# Reading the CutA Interface, One Replacement at a Time

How does a small protein hold a surface that is acidic in one place, aromatic in another, and dotted with lysines in between? Positive side chains suit the acids but not the lysines, and flat or greasy ones suit the aromatics but gain little from bare charge. A binder here has to put each kind of chemistry in its proper place.

The target is CutA, the divalent-cation tolerance protein, from Pseudomonadota. Every structure and every outcome below is computed, not measured, so each statement about binding is a prediction.

Target sequence: MSSYSIIYTTLDEKDEAKKLAKHLVENKFAACVNMHKKVTSFYMWEGELKEEKEIVLLVKTRTDMVEKVMFEIKHHHPYDIPALYSFSIDKGDTQYLSWVDQQLI

Starting binder sequence: SEEEFAEEIARRIREAGERLLRDAEERGFDERVLRVIRRALEAVNRRTRDEVEEYADESPEEALEPLREEARSIVERRLRFNGFPGTSWVGEFF

## The site and the starting binder

What does the binder meet? On the target, D12 and E13 lie in a loop that runs into a helix carrying K14, D15 and E16. Strands supply Y43, W45, E52 and K53, and a second loop supplies P78, Y79, D80 and I81.

What does the binder bring? Two of its helices do the work. Helix 2 sets R46 against E13, D15 and E16, with R39, A43, R47 and D50 nearby. Helix 3 carries R77, R78, R80, F81 and N82 across the acids, the strands and the second loop. This design is the first current lead, and each step below is compared with the lead of its moment.

## The strand face and the acidic loop

If the R80Y variant were made, would it lose grip on the target? No, its grip is predicted to tighten, and by a large margin, so R80Y is carried forward. In helix 3, R80 hydrogen-bonds to the target's Y43, packs against W45 and pairs with E52, but sits close to K50, which has the same charge. Y80 keeps only the W45 contact. The gain may come from setting an aromatic ring against an aromatic residue while removing a positive charge from beside K50. Elsewhere, the binder's R46 gains a salt bridge with D15, while R32 loses its own with D80.

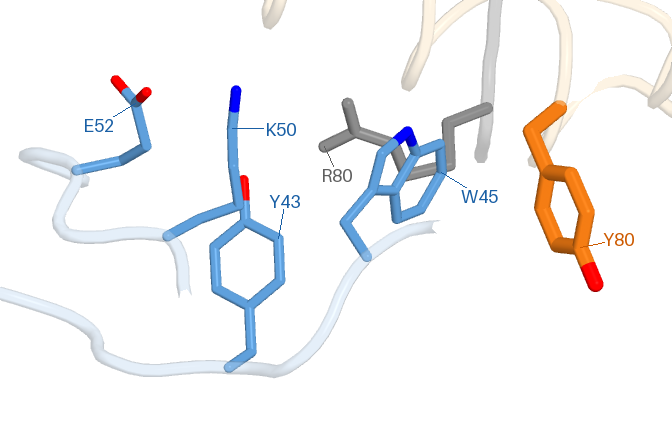
Close-up of R80Y, with the old side chain in gray, the new one in orange, and the target's Y43, W45, K50 and E52 in blue. Dashes in these pictures mark polar contacts in a single prediction; a bond that most other predictions lack is treated as absent in the text.

What is the verdict on R78L + F81I: a help, a hindrance, or neither for binding the target? A severe hindrance, according to the prediction, and the current lead stands. Both positions are in helix 3. R78 forms salt bridges with the target's D12 and E16 and lies against P78 and Y79. F81 packs against W45 and Y79, and its backbone hydrogen-bonds to the backbone of D80 and I81. The variant's modelled pose is too uncertain to show new contacts. Leucine cannot replace arginine's charge beside two acids, which may be part of the problem, but the two replacements are not separated here.

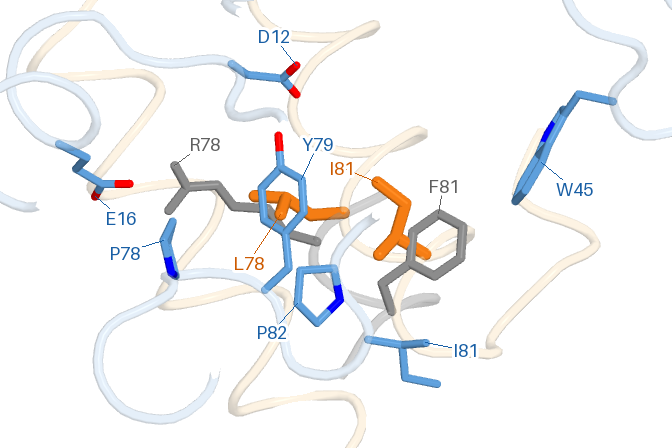
Close-up of R78L and F81I, with the target's D12, E16, W45, P78, Y79, I81 and P82.

How would binding shift if the binder took on R39E + R47Q + Y80E? It would probably weaken a great deal, so none of the three is kept. In helix 2, R39 makes only slight contact with the target's E16, and R47 hydrogen-bonds to the backbone of D12 and K53. In helix 3, Y80 packs against W45. No dependable placement emerges for the variant. Two of the replacements bring negative charge, one of them close to the acidic E16, so repulsion is a plausible contributor.

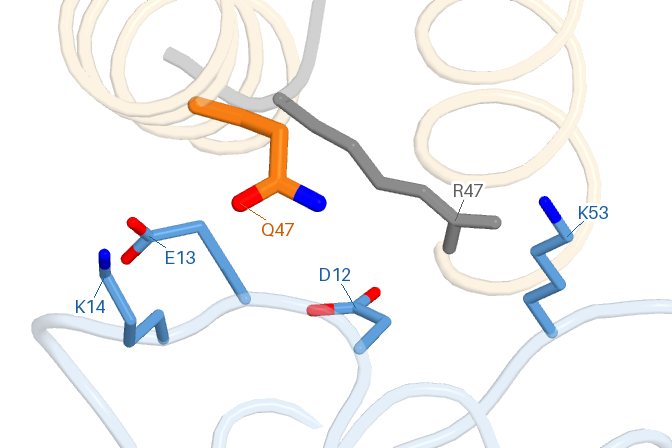
Close-up of R47Q, with the target's D12, E13, K14 and K53.

Is there any binding benefit from R47H? No benefit and no harm, as predicted; the lead stays as it is. H47 gives up both of R47's hydrogen bonds to the target backbone, at D12 and K53, and is left with a faint touch on D12 and E13. Meanwhile the binder's E76 moves from an unfavorable spot near E46 to a salt bridge with K50. That exchange may offset the loss, though the contacts cannot prove it.

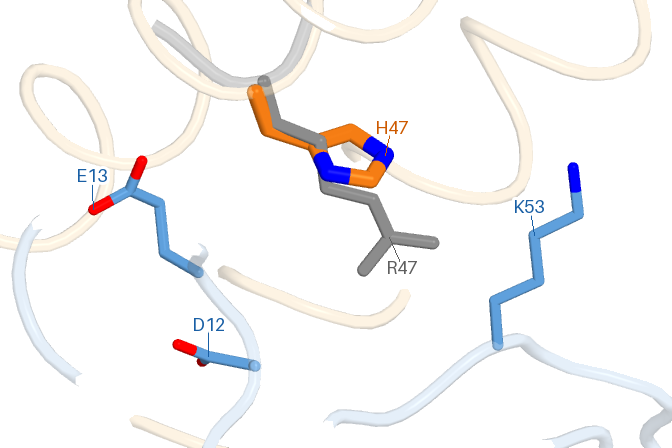
Close-up of R47H, with the target's D12, E13 and K53.

## Helix 3 between the acids and the second loop

How should the R78Y variant be ranked against the current lead in binding the target? Far below it, by prediction, and R78 stays. Here the replacement stands alone, and the pose can be read. Y78 still packs against the target's P78 and Y79 and adds D12, but the salt bridges with D12 and E16 are gone. R77 picks up a salt bridge with D12, which does not rescue the design. The likely reason is the lost positive charge: a good surface fit to the loop does not seem to make up for it.

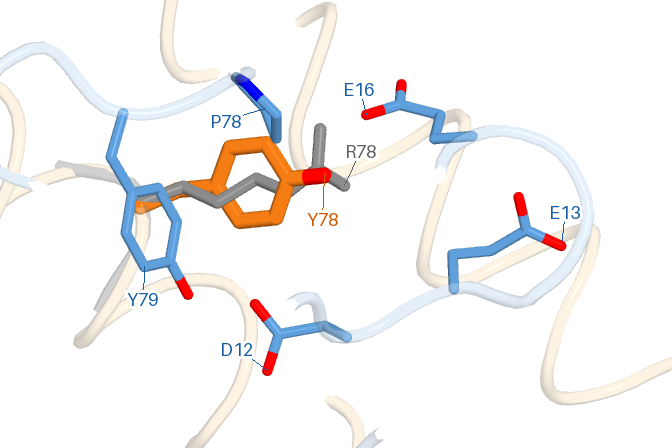
Close-up of R78Y, with the target's D12, E13, E16, P78 and Y79.

What is the net effect on binding when the current lead is altered to give the I74K variant? A net loss, the model predicts, and I74 is retained. In helix 3, I74 packs against the target's D12. K74 keeps that packing and adds a hydrogen bond to D12's backbone, so on paper it looks like an improvement. A new crowding of like charges, the binder's E70 against E52, is the only unfavorable change listed. The contacts do not really explain the loss.

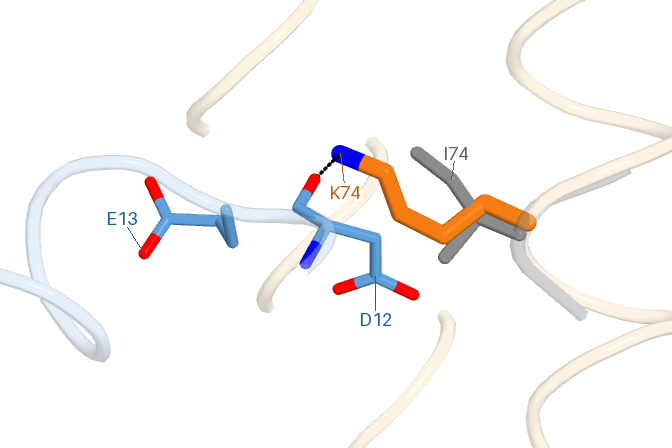
Close-up of I74K, with the target's D12 and E13.

If the R46W + R77N + R78Y variant were made, would it lose its grip? Yes, its grip is predicted to loosen severely, and the lead is unchanged. R46, in helix 2, has salt bridges with the target's E13, D15 and E16. In helix 3, R77 packs against W45, and R78 serves D12 and E16. All three arginines lose their positive charge at once, a poor match for an acidic surface. R78Y is already costly alone; what the other two add cannot be told, since the variant's pose is unreliable.

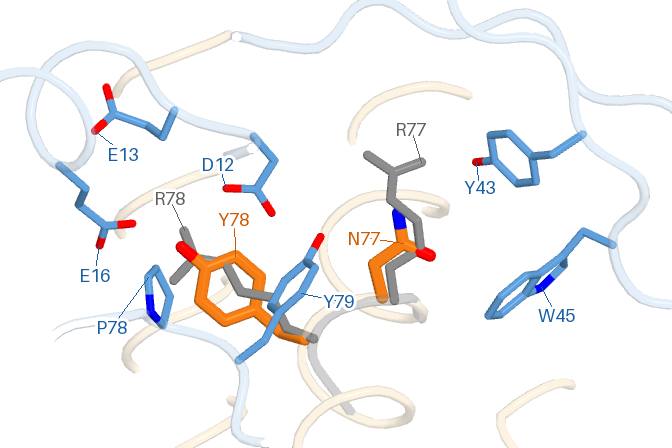
Close-up of R78Y and R77N, laid onto the earlier design's pose, with the target's D12, E13, E16, Y43, W45, P78 and Y79.

What is the verdict on S73N: a help, a hindrance, or neither? Neither, on the prediction, so S73 remains. S73 hydrogen-bonds to the target's E52 and packs against it. N73 does the same and reaches K50 as well. The binder's R47 also gains a salt bridge with E52, while E69 loses one with K50. A small polar residue gives way to a slightly larger one, and the gains and losses may roughly cancel.

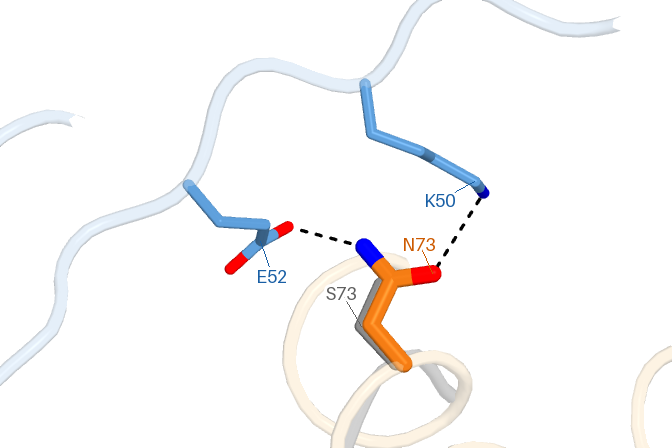
Close-up of S73N, with the target's K50 and E52.

How would binding shift with R78T + Y80M? It would likely weaken by a wide margin, and neither replacement is adopted. R78 faces the target's D12 and E16, while Y80 packs against W45. Threonine is shorter and uncharged, and methionine is greasy but not aromatic. The loss of charge at 78 fits the poor result, yet the model offers no trustworthy pose, and the share due to Y80M is unknown.

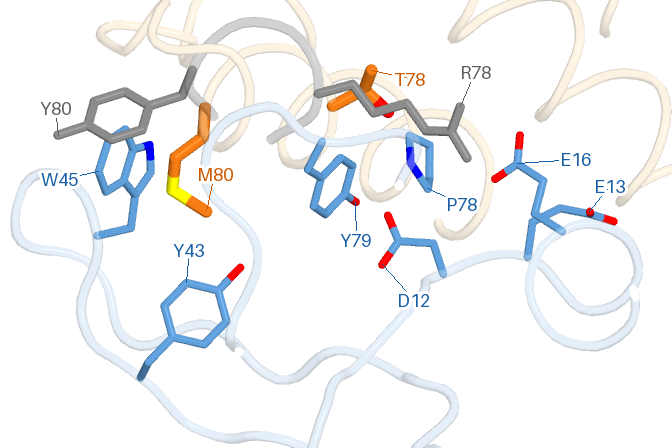
Close-up of R78T and Y80M, with the target's D12, E13, E16, Y43, W45, P78 and Y79.

## The strand edge and the end of helix 3

Is there any binding benefit from E69P + S73Q + Y80N? None; it is a predicted liability, and the lead holds. All three positions are in helix 3. E69 pairs with the target's K50, though it also sits near E48 and E52, and P69 has no lasting contact. Q73 still packs against E52, now with a hydrogen bond to the backbone of E51. N80 stays on W45 and adds a hydrogen bond to it. Since proline is a poor fit within a helix, E69P is a reasonable suspect, but nothing isolates it.

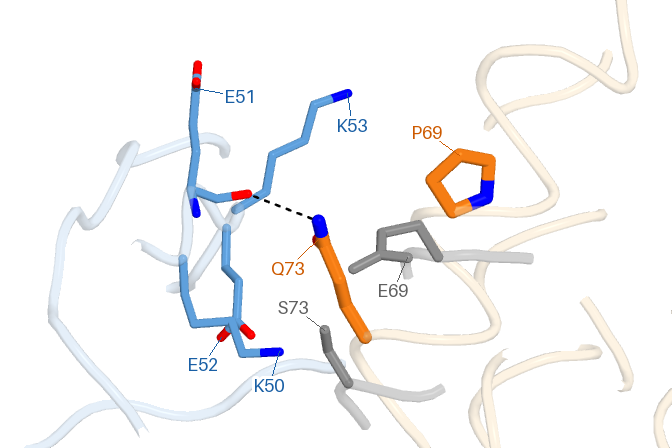
Close-up of S73Q and E69P, with the target's K50, E51, E52 and K53.

How should the E25K + F81R variant be ranked against the current lead? Well below it, by prediction, and neither replacement goes forward. E25, in helix 1, has no steady contact with the target either before or after. R81 still packs against Y79, keeps the backbone hydrogen bonds with D80 and I81, and adds a side-chain hydrogen bond to the backbone of I81. What it loses is F81's packing against W45. That missing aromatic contact is a likely cause, although E25K is not tested separately.

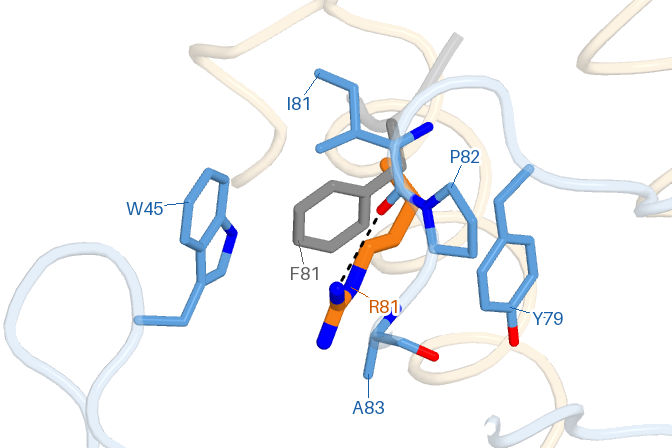
Close-up of F81R, with the target's W45, Y79, I81, P82 and A83.

What is the net effect of altering the current lead to E54A + R78P + N82D? A large net loss in binding is predicted, and the lead is kept. In helix 2, E54 forms a salt bridge with the target's K38. In helix 3, R78 pairs with D12 and E16, and N82 hydrogen-bonds to the backbone of P78 and D80 while packing against Y79. The complex cannot be placed with any certainty. R78P removes a charge and puts proline in a helix, which could be enough, but the three effects remain entangled.

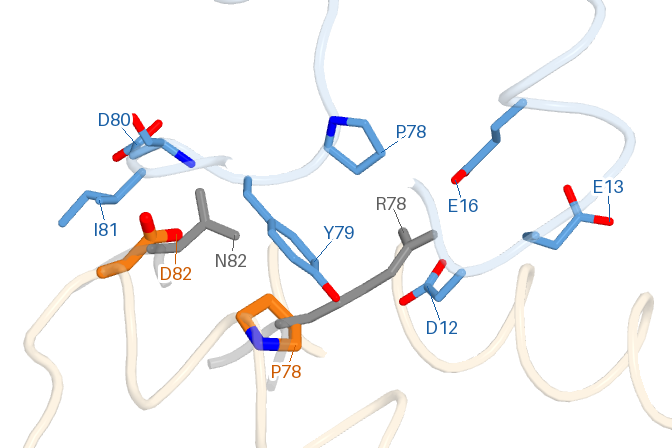
Close-up of R78P and N82D, laid onto the earlier design's pose, with the target's D12, E13, E16, P78, Y79, D80 and I81.

If the A43R + D50E variant were made, would it lose grip on the target? Yes, and severely, the prediction says; A43 and D50 stay. Both sit in helix 2. Small A43 packs against the target's E13, and D50 pairs with K14 despite lying near E13. Charge alone would not foretell this result, since arginine should suit E13 and glutamate keeps aspartate's charge. Both new side chains are longer, so crowding is possible, but without a reliable pose that is only a guess.

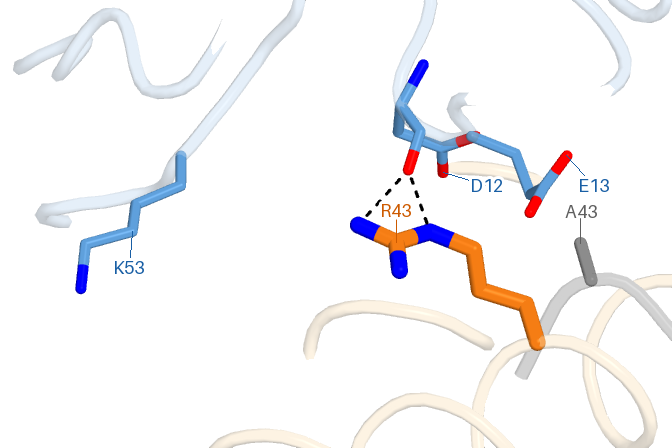
Close-up of A43R, with the target's D12, E13 and K53.

What is the verdict on R46Y + F81E: a help, a hindrance, or neither? A strong hindrance, as modelled, and the lead does not change. R46 holds salt bridges with the target's E13, D15 and E16, and F81 packs against W45 and Y79. The pair trades a positive charge for a neutral ring beside acids, and a ring for a negative charge beside aromatics. Both swaps look mismatched, though the blurred pose gives no way to divide the blame.

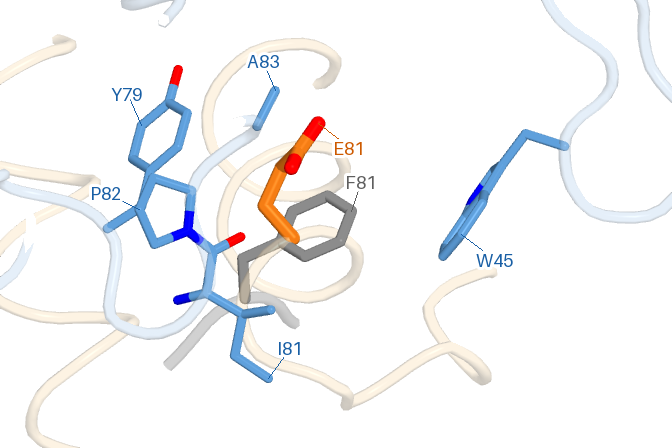
Close-up of F81E, with the target's W45, Y79, I81, P82 and A83.

## Helix 3 on the strands, and positions off the interface

How would binding shift if the binder took on E58L + I74M + R77K? It would probably strengthen, a plain predicted gain, and all three are carried forward. E58 lies in a loop, and neither it nor L58 has steady contact with the target. M74 packs against D12 just as I74 does. The visible change is at 77: R77 only packs against W45, whereas K77 packs against W45 and Y43, hydrogen-bonds to Y43 and forms a salt bridge with E52. Those contacts could account for the gain, but the replacements come as a set, so the credit is shared.

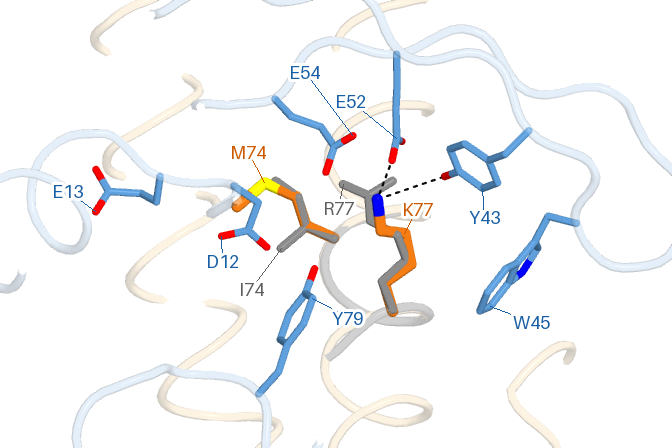
Close-up of R77K and I74M, with the target's D12, E13, Y43, W45, E52, E54 and Y79.

Is there any binding benefit from Y80F + F81L + N82K? None; it is a serious predicted liability, and the lead stays put. F80 still packs against the target's W45. L81 keeps Y79 and the backbone hydrogen bonds with D80 and I81 but drops W45. K82 gains a salt bridge with D80 yet gives up N82's hydrogen bonds to the backbone of P78 and D80, along with its packing on Y79. The lost contacts at 81 and 82 offer a plausible reason, with no way to weigh one against the other.

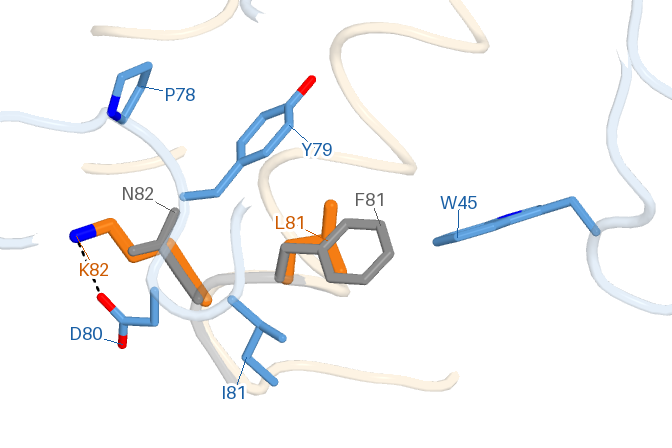
Close-up of F81L and N82K, with the target's W45, P78, Y79, D80 and I81.

How should the E2D + E70Q variant be ranked against the current lead? Above it, by a plain predicted margin, so both replacements are kept. E2 is in helix 1 and E70 in helix 3, and neither has steady contact with the target before or after. E2D preserves the charge, while E70Q removes one. The contacts do not explain the improvement, and nothing shows which replacement matters.

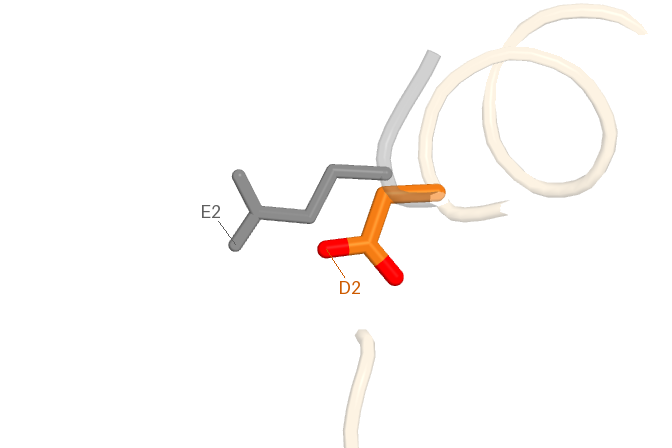
Close-up of E2D, where no target residue is close enough to be drawn.

What is the net effect when the current lead is altered to give R47M + S73F + R78K? A large net loss in binding is predicted, and none of the three is taken up. R47 hydrogen-bonds to the backbone of the target's D12 and K53, S73 hydrogen-bonds to E52, and R78 pairs with D12 and E16. R47M and S73F both swap polar groups for greasy ones that cannot replace those hydrogen bonds, a likely handicap. R78K keeps its positive charge, so its part is especially unclear, and the modelled pose is too unsettled to help.

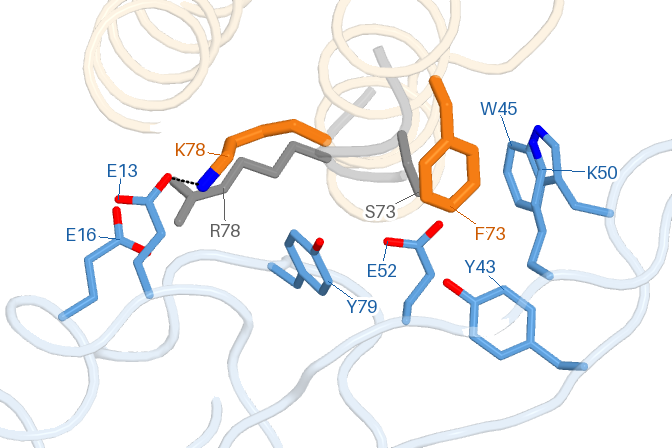
Close-up of R78K and S73F, with the target's E13, E16, Y43, W45, K50, E52 and Y79.

## What this target wants from a binder

Which design ends in the lead? It is the starting binder with R80Y, E58L, I74M, R77K, E2D and E70Q, predicted to bind far better than the start.

Final binder sequence: SDEEFAEEIARRIREAGERLLRDAEERGFDERVLRVIRRALEAVNRRTRDEVEEYADLSPEEALEPLREQARSMVEKRLYFNGFPGTSWVGEFF

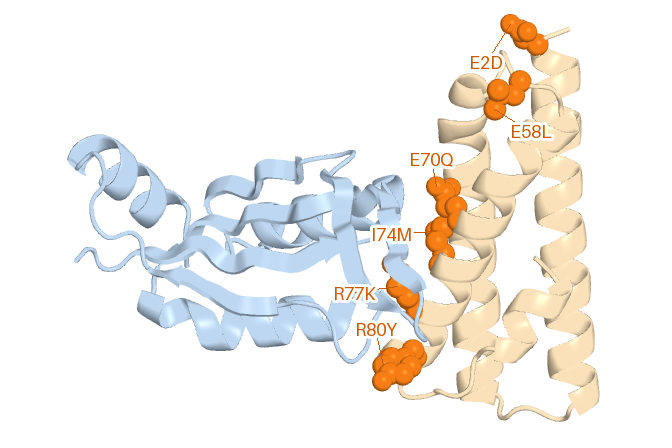
The whole final complex, with the target in pale blue, the binder in pale orange, and the side chains that differ from the start as orange spheres.

Which positions carry the interface? The predictions favor arginine at 78, facing the target's D12 and E16 and lying along P78 and Y79. R78Y alone is costly, and every other replacement tried there belongs to a losing group. R46, against E13, D15 and E16, also looks worth keeping, though it was only changed in company.

What does the aromatic patch ask for? A tyrosine at 80, against W45, is the clearest single gain. Phenylalanine at 81, touching W45 and Y79, appears hard to replace: isoleucine, arginine, glutamate and leucine all sit in variants that fall far behind. Lysine at 77 can serve Y43, W45 and E52 together, but its benefit is not isolated.

Where is there room? Position 47 accepts histidine and position 73 accepts asparagine with no predicted change, though other replacements there appear in losing groups. At 74, lysine alone is unfavorable, while methionine is part of a winning set. A43, D50 and N82 are best left alone until each is tested singly.

What should be avoided? Above all, removing the positive charge at 78. It also seems wise not to put acids where the binder meets acidic or aromatic residues, or proline within helix 3. Finally, added contacts are no guarantee: I74K gains one and is predicted to bind worse, while R80Y loses several and is predicted to bind far better.